The target is the mRNA interferase RelE/StbE from Pseudomonadota.

Target sequence: MKTYELKFRKNALKEWNRLDATVRRQLSRKLMERLVEPRVESARLSDMPGCYKIKLVASGYRLIYQVIDGELVVLVIAIGKREADAAYRKAHIRLK

Starting antibody Fv, numbered sequentially along each chain: VH: EVQLQQSGTVLARPGTSVKMSCKASGYTFTNYYIHWVKQRPGQGLEWIGSIKIKNGNTNYKQKFKGKAKLTAVTSASTAYMEVNSLTNEDSAVYYCTRSEHKTHLEYWGQGTLVTVSA VL: DIQMTQTTSSLSASLGDRVTIGCRASQDIIIYLNWYQQKPDGAVRLLIYYARLLESGVPSRFSGSGSGTHFSLTISNLEQEDIGTYFCHQTYDEEFTFGSGTKLEIK

A model of the two together, with the target as the first chain:
């Protein structure tokens, strides 16, 4: 089984750097899991092909990533709080 | 099986240049990066730079820009590093190592010892 | 550049022990952290990548943990062949850096 490479878009990396350490640690653990098995059907975003989410229930953060099978890449598109679908809207803008 | 076979020990004079080789076998050479790593006697590992074999693009640690030059001959499945203007500080073992992406270094050559002395 | 600190330069342990080697980054490097073993004869091999993923062919007694700035490598059930120096390595930015290494000796 091949492991995917982790990459961040520049604006997603800026959002990452603004997170507190606890949220970064929690997202990091889940990201590592997704590098091994990135296509999690229950996390699929139906209106953004090839995109999936990681959500942190307690903190309210969501991370959106795109799976690029041809290059074996998991690309983090956006990170934001659940309020007003911030990460989802950012990802839509960035993928167009 | 994947192998990286490096050229033999070099004894060099200060002020000269050395060009060492790293011959790859057991995989499709063009699909990977080759990295070079320096280790002075009794010291840790220091990354020098990398070359993307498919297109020849290089990336160097700042202190090695102009000091080291990375090249490759695709038809010979061989990567090269040339270190110029040798001083005693260049006496080290130099490793070549492979990566599929610019991340973890999966396979390592046996190292090339370079000794610079007057 | 990103500094990688391994505060323990050498470590002595007995066969069968569990040992833990630490590595600290000067800034958050997410999970862009690898571990390498250098044998006494100079041979280097990859053990762990992305902080926790075990490289193919590496014994399962090796494990990695951590993210962000603090990372560790754990060797359970220490064996004679585990003698060597262990290096952490960050690939977060364009200029890779290694920790200074932790030498493991069997007493």
């Amino acid at each position: 089984m091949k492991t995917y490479e982790l990459k961040f878009r520049k604006n997603a990396l800026k959002e990452w750097n603004r997170l507190d350490a606890t949220v970064r640690r929690q997202l990091s653990r889940k990201l590592m899991e997704r590098l091994v098995e990135p296509r999690v059907e229950s996390a699929r975003l139906s209106d953004m092909p090839g995109c999936y989410k990681i959500k942190l229930v307690a903190s309210g953060y969501r991370l959106i990533y795109q799976v690029i099978d041809g290059e074996l890449v998991v690309l983090v598109i956006a990170i934001g709080k659940r309020e007003a679908d911030a990460a989802y809207r950012k990802a839509h803008i960035r993928l167009k | 099986e994947v192998q990286l076979q490096q050229s033999g020990t070099v004894l060099a004079r200060p002020g000269t240049s050395v060009k060492m080789s790293c011959k790859a076998s057991g995989y499709t050479f063009t699909n990977y990066y080759i990295h070079w790593v320096k280790q002075r006697p009794g010291q840790g590992l220091e990354w020098i730079g990398s070359i993307k074999i498919k297109n020849g693009n290089t990336n160097y640690k700042q202190k090695f820009k102009g000091k080291a030059k990375l090249t490759a001959v695709t038809s010979a499945s061989t990567a090269y590093m040339e270190v110029n203007s040798l001083t005693n500080e260049d006496s080290a073992v130099y490793y070549c190592t492979r990566s599929e992406h610019k991340t973890h270094l999966e396979y390592w050559g046996q190292g090339t010892l370079v000794t610079v002395s007057a | 550049d990103i500094q990688m600190t391994q505060t323990t330069s050498s470590l002595s342990a007995s066969l069968g022990d569990r040992v833990t080697i630490g590595c600290r980054a000067s800034q958050d490097i997410i999970i862009y952290l690898n571990w390498y073993q250098q044998k006494p004869d100079g041979a280097v091999r990859l053990l762990i990548y992305y902080a926790r993923l075990l490289e193919s062919g590496v014994p399962s007694r090796f494990s990695g943990s951590g993210s962000g700035t603090h990372f560790s490598l754990t060797i359970s059930n220490l064996e004679q062949e585990d003698i060597g120096t262990y290096f952490c390595h960050q690939t977060y930015d364009e200029e890779f850096t290694f920790g200074s290494g932790t030498k493991l000796e069997i007493k």

Every structure and outcome here comes from a structural model, so treat them as plausible predictions that no experiment has checked.

## Trial 1: Light-chain I30V

What happens when light-chain I30V shortens a side chain in CDR-L1? The swap is predicted to diminish binding sharply compared with the starting design, our first reference. I30 nestles against the target's F8 and W16, whereas the valine variant has no reliable docked position. Valine is just one carbon smaller, which suggests that this aromatic patch needs a close fit.

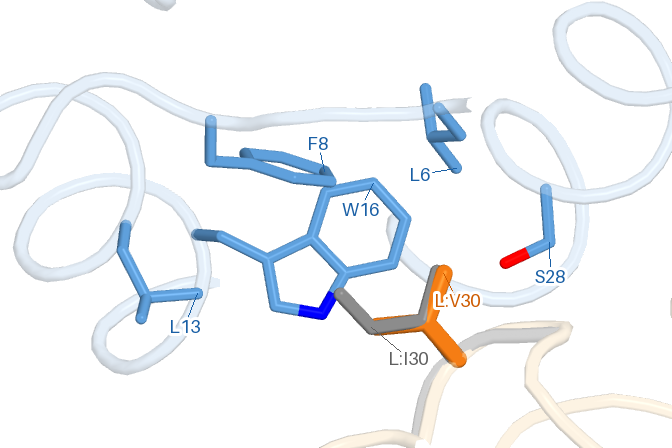
Light-chain I30V overlaid on the reference pose near target F8 and W16, with the old side chain gray, the new one orange and target residues blue. Each close-up shows one of several predicted models, with close polar atoms joined by dashes; the discussion ignores those that don't recur across predictions.

## Trial 2: Valine with CDR-H3 swaps

How does light-chain I30V fare alongside heavy-chain H101N/T103S? The result is a large predicted loss. In the reference, heavy-chain H101 and T103 both lean on target E5, and H101 hydrogen-bonds to it. The variant cannot be placed confidently. Since I30V does comparable damage alone, we learn little about the heavy-chain pair.

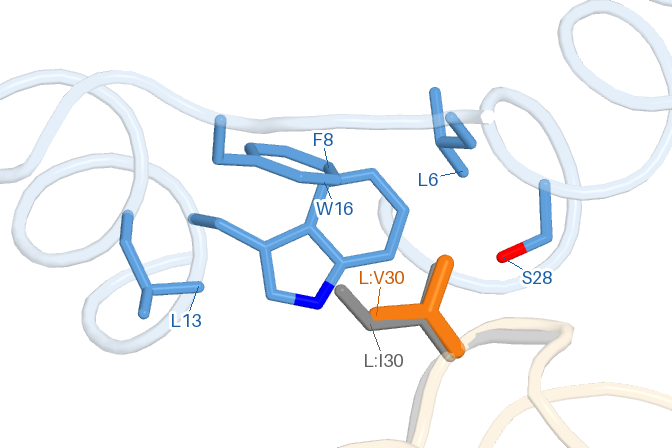
Light-chain I30V superimposed on the reference pose, beside target L6, F8 and W16.

## Trial 3: Leucine and glutamines

What about heavy-chain H101L with light-chain I31Q/L53Q? This variant badly underperforms in silico. Leucine cannot reproduce the histidine's hydrogen bond to target E5. Meanwhile, polar glutamines replace light-chain I31, which rests on target L6, S28 and M32, and light-chain L53, which covers target M32 and V36. They seem ill suited to that mostly greasy surface, but with no dependable pose, no single swap can be blamed.

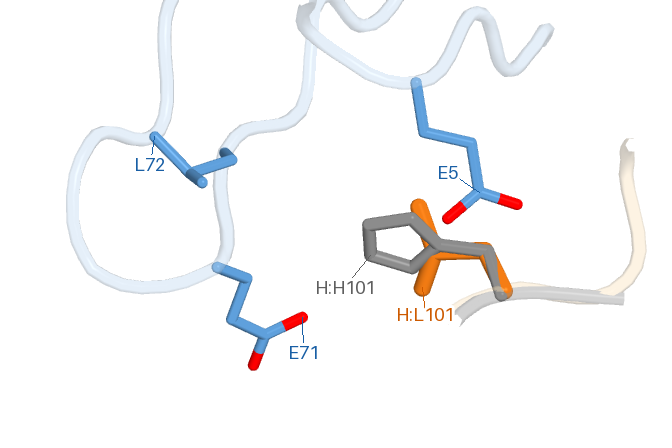
Heavy-chain H101L overlaid on the reference pose, with target E5, E71 and L72.

## Trial 4: Heavy-chain K102R

Does heavy-chain K102R, in CDR-H3, make a difference? Predicted binding is essentially unchanged, and the reference stays. Neither residue keeps a lasting contact with the target, and both are positively charged, so there is probably little to gain or lose.

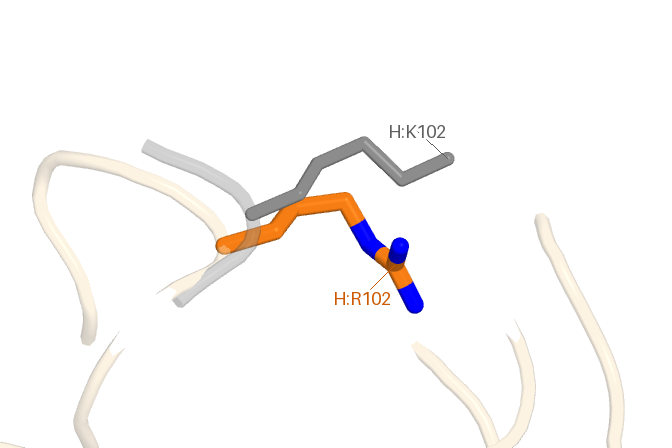
Heavy-chain K102R, with no target residue near enough to be drawn.

## Trial 5: A different set of rings

Where does light-chain Y32W/Y50F/L53F take the design? It becomes a far poorer predicted binder, with no trustworthy pose. Both original tyrosines hydrogen-bond to the backbone of target L6, and Y50 also lies against target T3, L6 and L35. The swaps remove their hydroxyls and add bulk at positions 32 and 53. Lost bonding, crowding or both could be responsible.

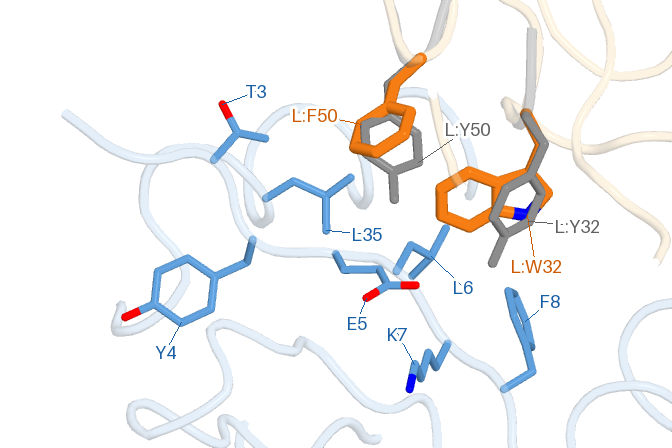
Light-chain Y32W/Y50F laid onto the reference pose, with target T3 through F8 and L35.

## Trial 6: Light-chain Y92E

What does light-chain Y92E do in CDR-L3? The modelled interaction gets much weaker. Y92 only grazes target L13, yet the glutamate variant has no convincing docked arrangement. So faint a contact hardly explains the drop, although bringing a negative charge near a leucine may be costly.

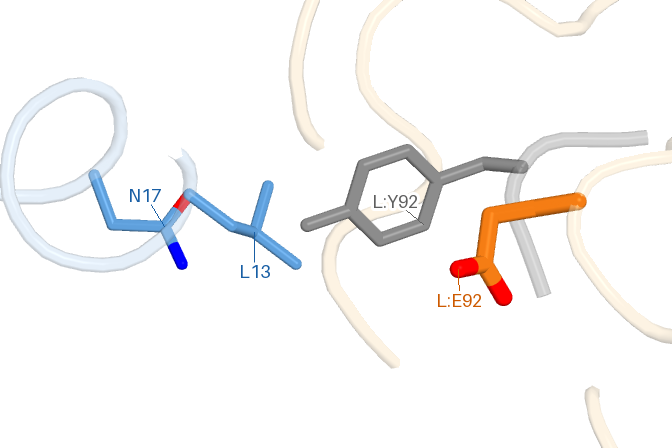
Light-chain Y92E beside target L13 and N17.

## Trial 7: Similar residues in CDR-L1

How does the chemically conservative light-chain D28E/I30L/Y32F perform? It is predicted to diminish binding greatly, and its placement is uncertain. D28 forms a salt bridge with target R24 and a hydrogen bond with target W16, and glutamate moves that charge farther out. Leucine shifts the branch point beside target F8 and W16, while phenylalanine drops the hydroxyl near target L6. Any of these could matter, since similar chemistry does not guarantee similar fit.

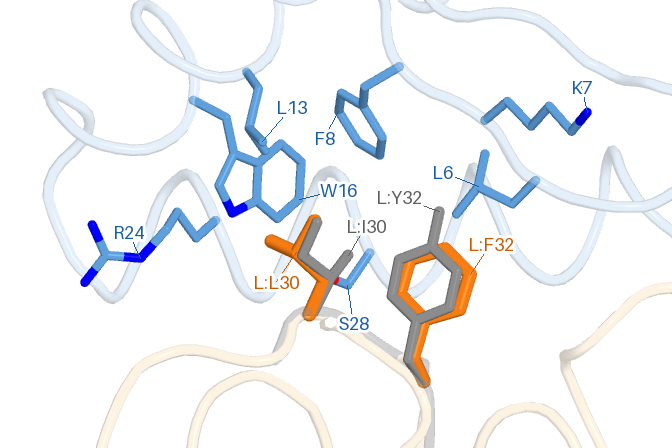
Light-chain I30L/Y32F overlaid on the reference pose, near target L6, F8, W16 and R24.

## Trial 8: Glutamine and threonine

What follows from heavy-chain E100Q with light-chain I30T? The pair brings a steep predicted loss and no settled pose. Heavy-chain E100 only brushes target K2, and glutamine removes its complementary charge. Threonine puts a shorter, polar side chain against target F8 and W16. The valine result makes I30T the likelier cause, though this trial cannot separate them.

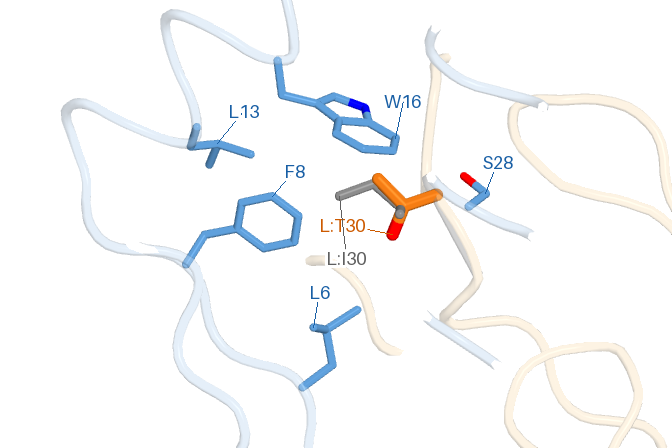
Light-chain I30T superimposed on the reference pose, beside target F8, L13 and W16.

## Trial 9: Light-chain R52A

What if light-chain R52A trims a CDR-L2 arginine to a methyl group? The swap is predicted to boost binding substantially, and it becomes the reference. Both residues touch target M32, so the contacts alone don't explain the gain. Alanine may keep the useful nonpolar contact while shedding a long, flexible side chain whose positive charge sits awkwardly near target R29.

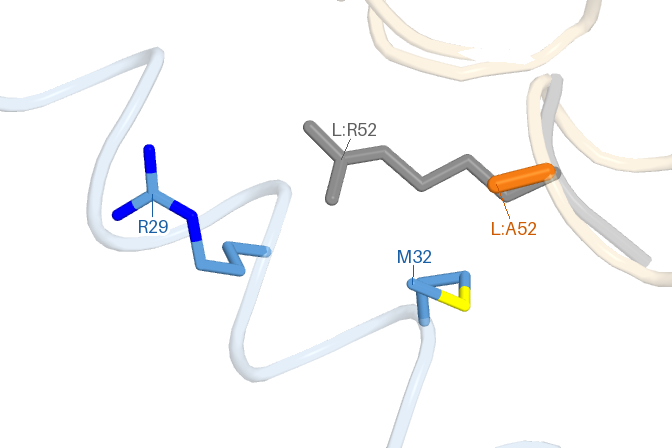
Light-chain R52A with target R29 and M32.

## Trial 10: Swaps across three loops

How do heavy-chain N55D/K102R and light-chain Y92F work together? They outperform the reference in silico, and all are carried forward. Heavy-chain position 55 has no persistent target contact before or after, and position 102 gives up a marginal touch on target E5. Light-chain F92, however, now sits properly against target L13, which tyrosine only skimmed. A more hydrophobic ring suiting a leucine would also fit the Y92E result, but the gain belongs to the group.

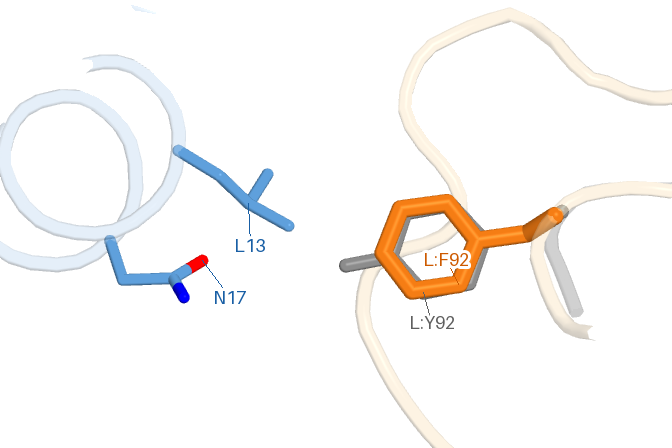
Light-chain Y92F next to target L13 and N17.

## Trial 11: Heavy-chain H101N/T103S

What does heavy-chain H101N/T103S do without I30V? This time there is a predicted gain, making it the new reference. N101 still rests on target E5 but lacks the histidine's hydrogen bond, and S103 no longer holds the contact that threonine made there. These losses don't account for an improvement. Perhaps smaller side chains let CDR-H3 settle more comfortably.

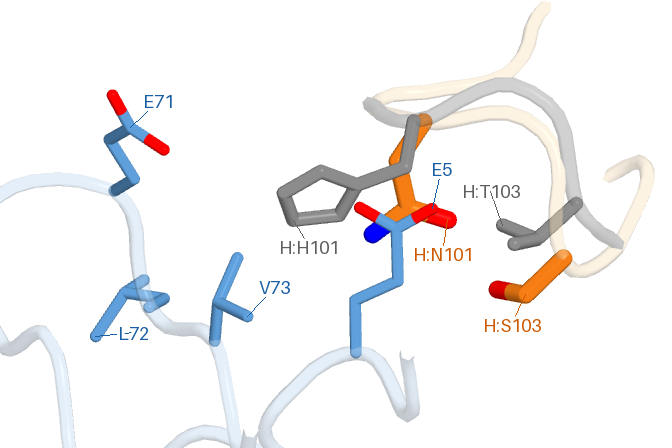
Heavy-chain H101N/T103S with target E5, E71, L72 and V73.

## Trial 12: Light-chain I31Y

What is the effect of light-chain I31Y in CDR-L1? The variant is a much poorer predicted binder and cannot be docked with confidence. I31 fits among target L6, S28 and M32, where a strand meets a helix. A long ring with a polar tip is probably too much for a space that suits a compact hydrophobic residue.

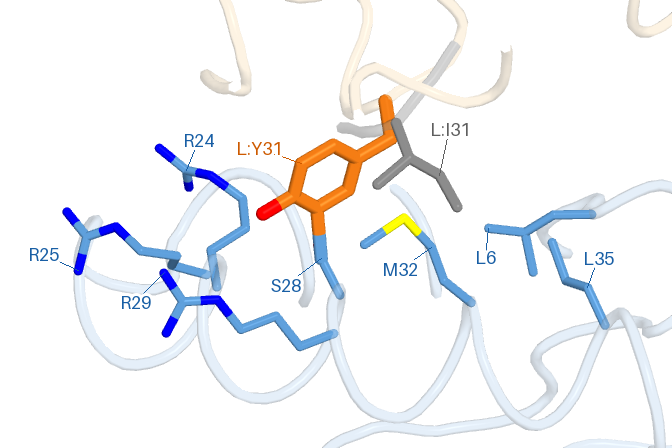
Light-chain I31Y among target L6, S28, M32 and L35.

## Trial 13: Redistributing bulk

How does heavy-chain R102H combine with light-chain I30W/Y32V? The modelled interaction gets far weaker, leaving no credible pose. Heavy-chain R102 has only a glancing contact with target E5 in this reference. On the light chain, valine gives up the tyrosine's hydrogen bond to target L6, and tryptophan may crowd target F8 and W16. The causes are entangled, but every variant that replaces I30 has fared badly.

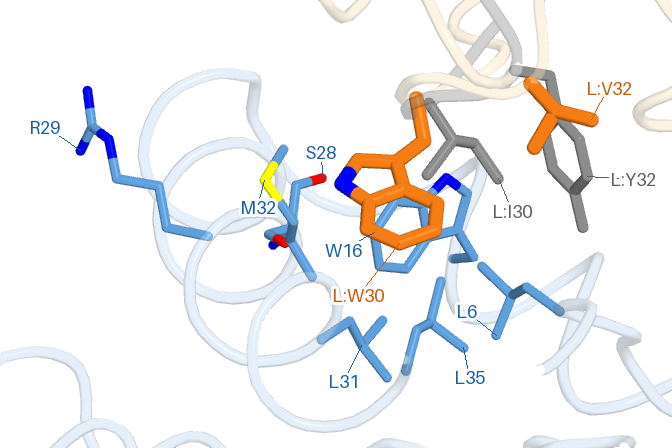
Light-chain I30W/Y32V with target L6, W16, S28 and M32.

## Trial 14: Light-chain Y32S

What happens when light-chain Y32S removes the ring altogether? Predicted binding holds roughly level, so the reference keeps its tyrosine. Serine loses both the packing and the backbone hydrogen bond at target L6, and light-chain I31 also loses touch with L6.

The heavy chain appears to compensate. Its K52 gains a salt bridge with target E71, its E100 settles against target L72, and its N101 hydrogen-bonds to the backbone of target T3. The tyrosine's contacts therefore look replaceable, provided others form.

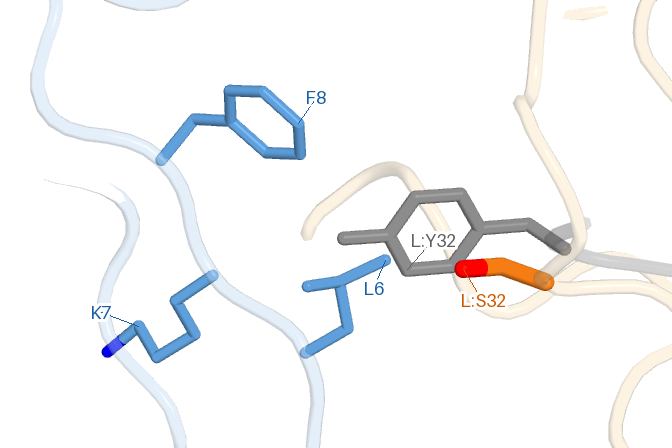
Light-chain Y32S beside target L6, K7 and F8.

## Trial 15: Histidine and tryptophan

What comes of pairing heavy-chain N101H with light-chain Y32W? The variant plainly underperforms in silico and is set aside. Histidine restores the hydrogen bond to target E5. Tryptophan lies against target L6 and F8 but loses the bond to the L6 backbone, and heavy-chain E100 loses the salt bridge it makes with target K2 in the reference. The new contacts apparently fail to offset the losses, though neither swap is isolated.

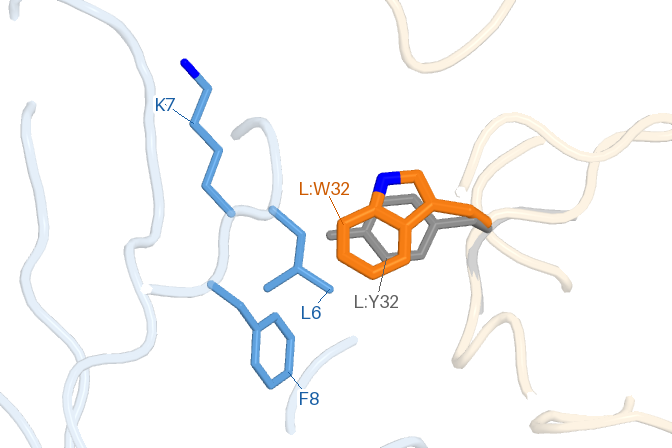
Light-chain Y32W alongside target L6, K7 and F8.

## What this target wants

The best design overall comes from trial 11, carrying heavy-chain N55D/H101N/K102R/T103S and light-chain R52A/Y92F. It is a far better predicted binder than the start, with a confidently modelled interface.

Its sequence: VH: EVQLQQSGTVLARPGTSVKMSCKASGYTFTNYYIHWVKQRPGQGLEWIGSIKIKDGNTNYKQKFKGKAKLTAVTSASTAYMEVNSLTNEDSAVYYCTRSENRSHLEYWGQGTLVTVSA VL: DIQMTQTTSSLSASLGDRVTIGCRASQDIIIYLNWYQQKPDGAVRLLIYYAALLESGVPSRFSGSGSGTHFSLTISNLEQEDIGTYFCHQTFDEEFTFGSGTKLEIK

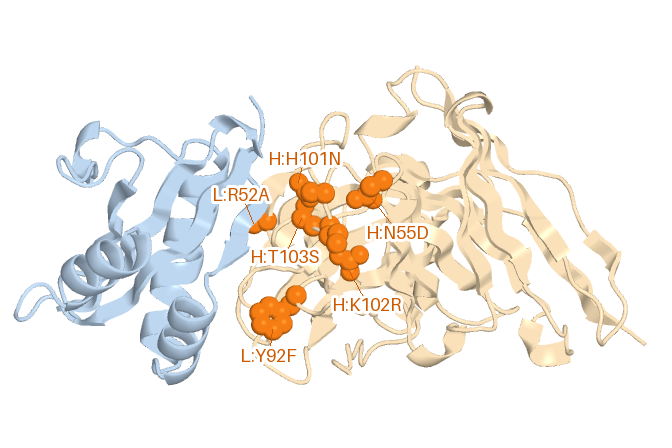
The final complex, with the target pale blue, the binder pale orange and side chains that differ from the start as orange spheres.

The predictions favor a closely fitted, largely hydrophobic light-chain surface. That means isoleucine at 30 against target F8 and W16, isoleucine at 31 against target L6, S28 and M32, and a small alanine at 52 beside target M32. Light-chain L53 covers target M32 and V36, and F92 meets target L13, though neither was tested alone.

Polar contacts accompany that packing. Light-chain D28 pairs with target R24 and W16, framework Y49 bonds to target T3, and Y50 and Y32 bond to the target's L6 backbone. Of these, Y32 can give way to serine at little predicted cost. On the heavy chain, the predictions favor keeping E100 opposite target K2, with the smaller N101/S103 pair near target E5, where a hydrogen bond appears optional.

On the light chain, they argue against replacing I30, putting a bulky ring at 31, keeping arginine at 52 or placing an acidic side chain at 92.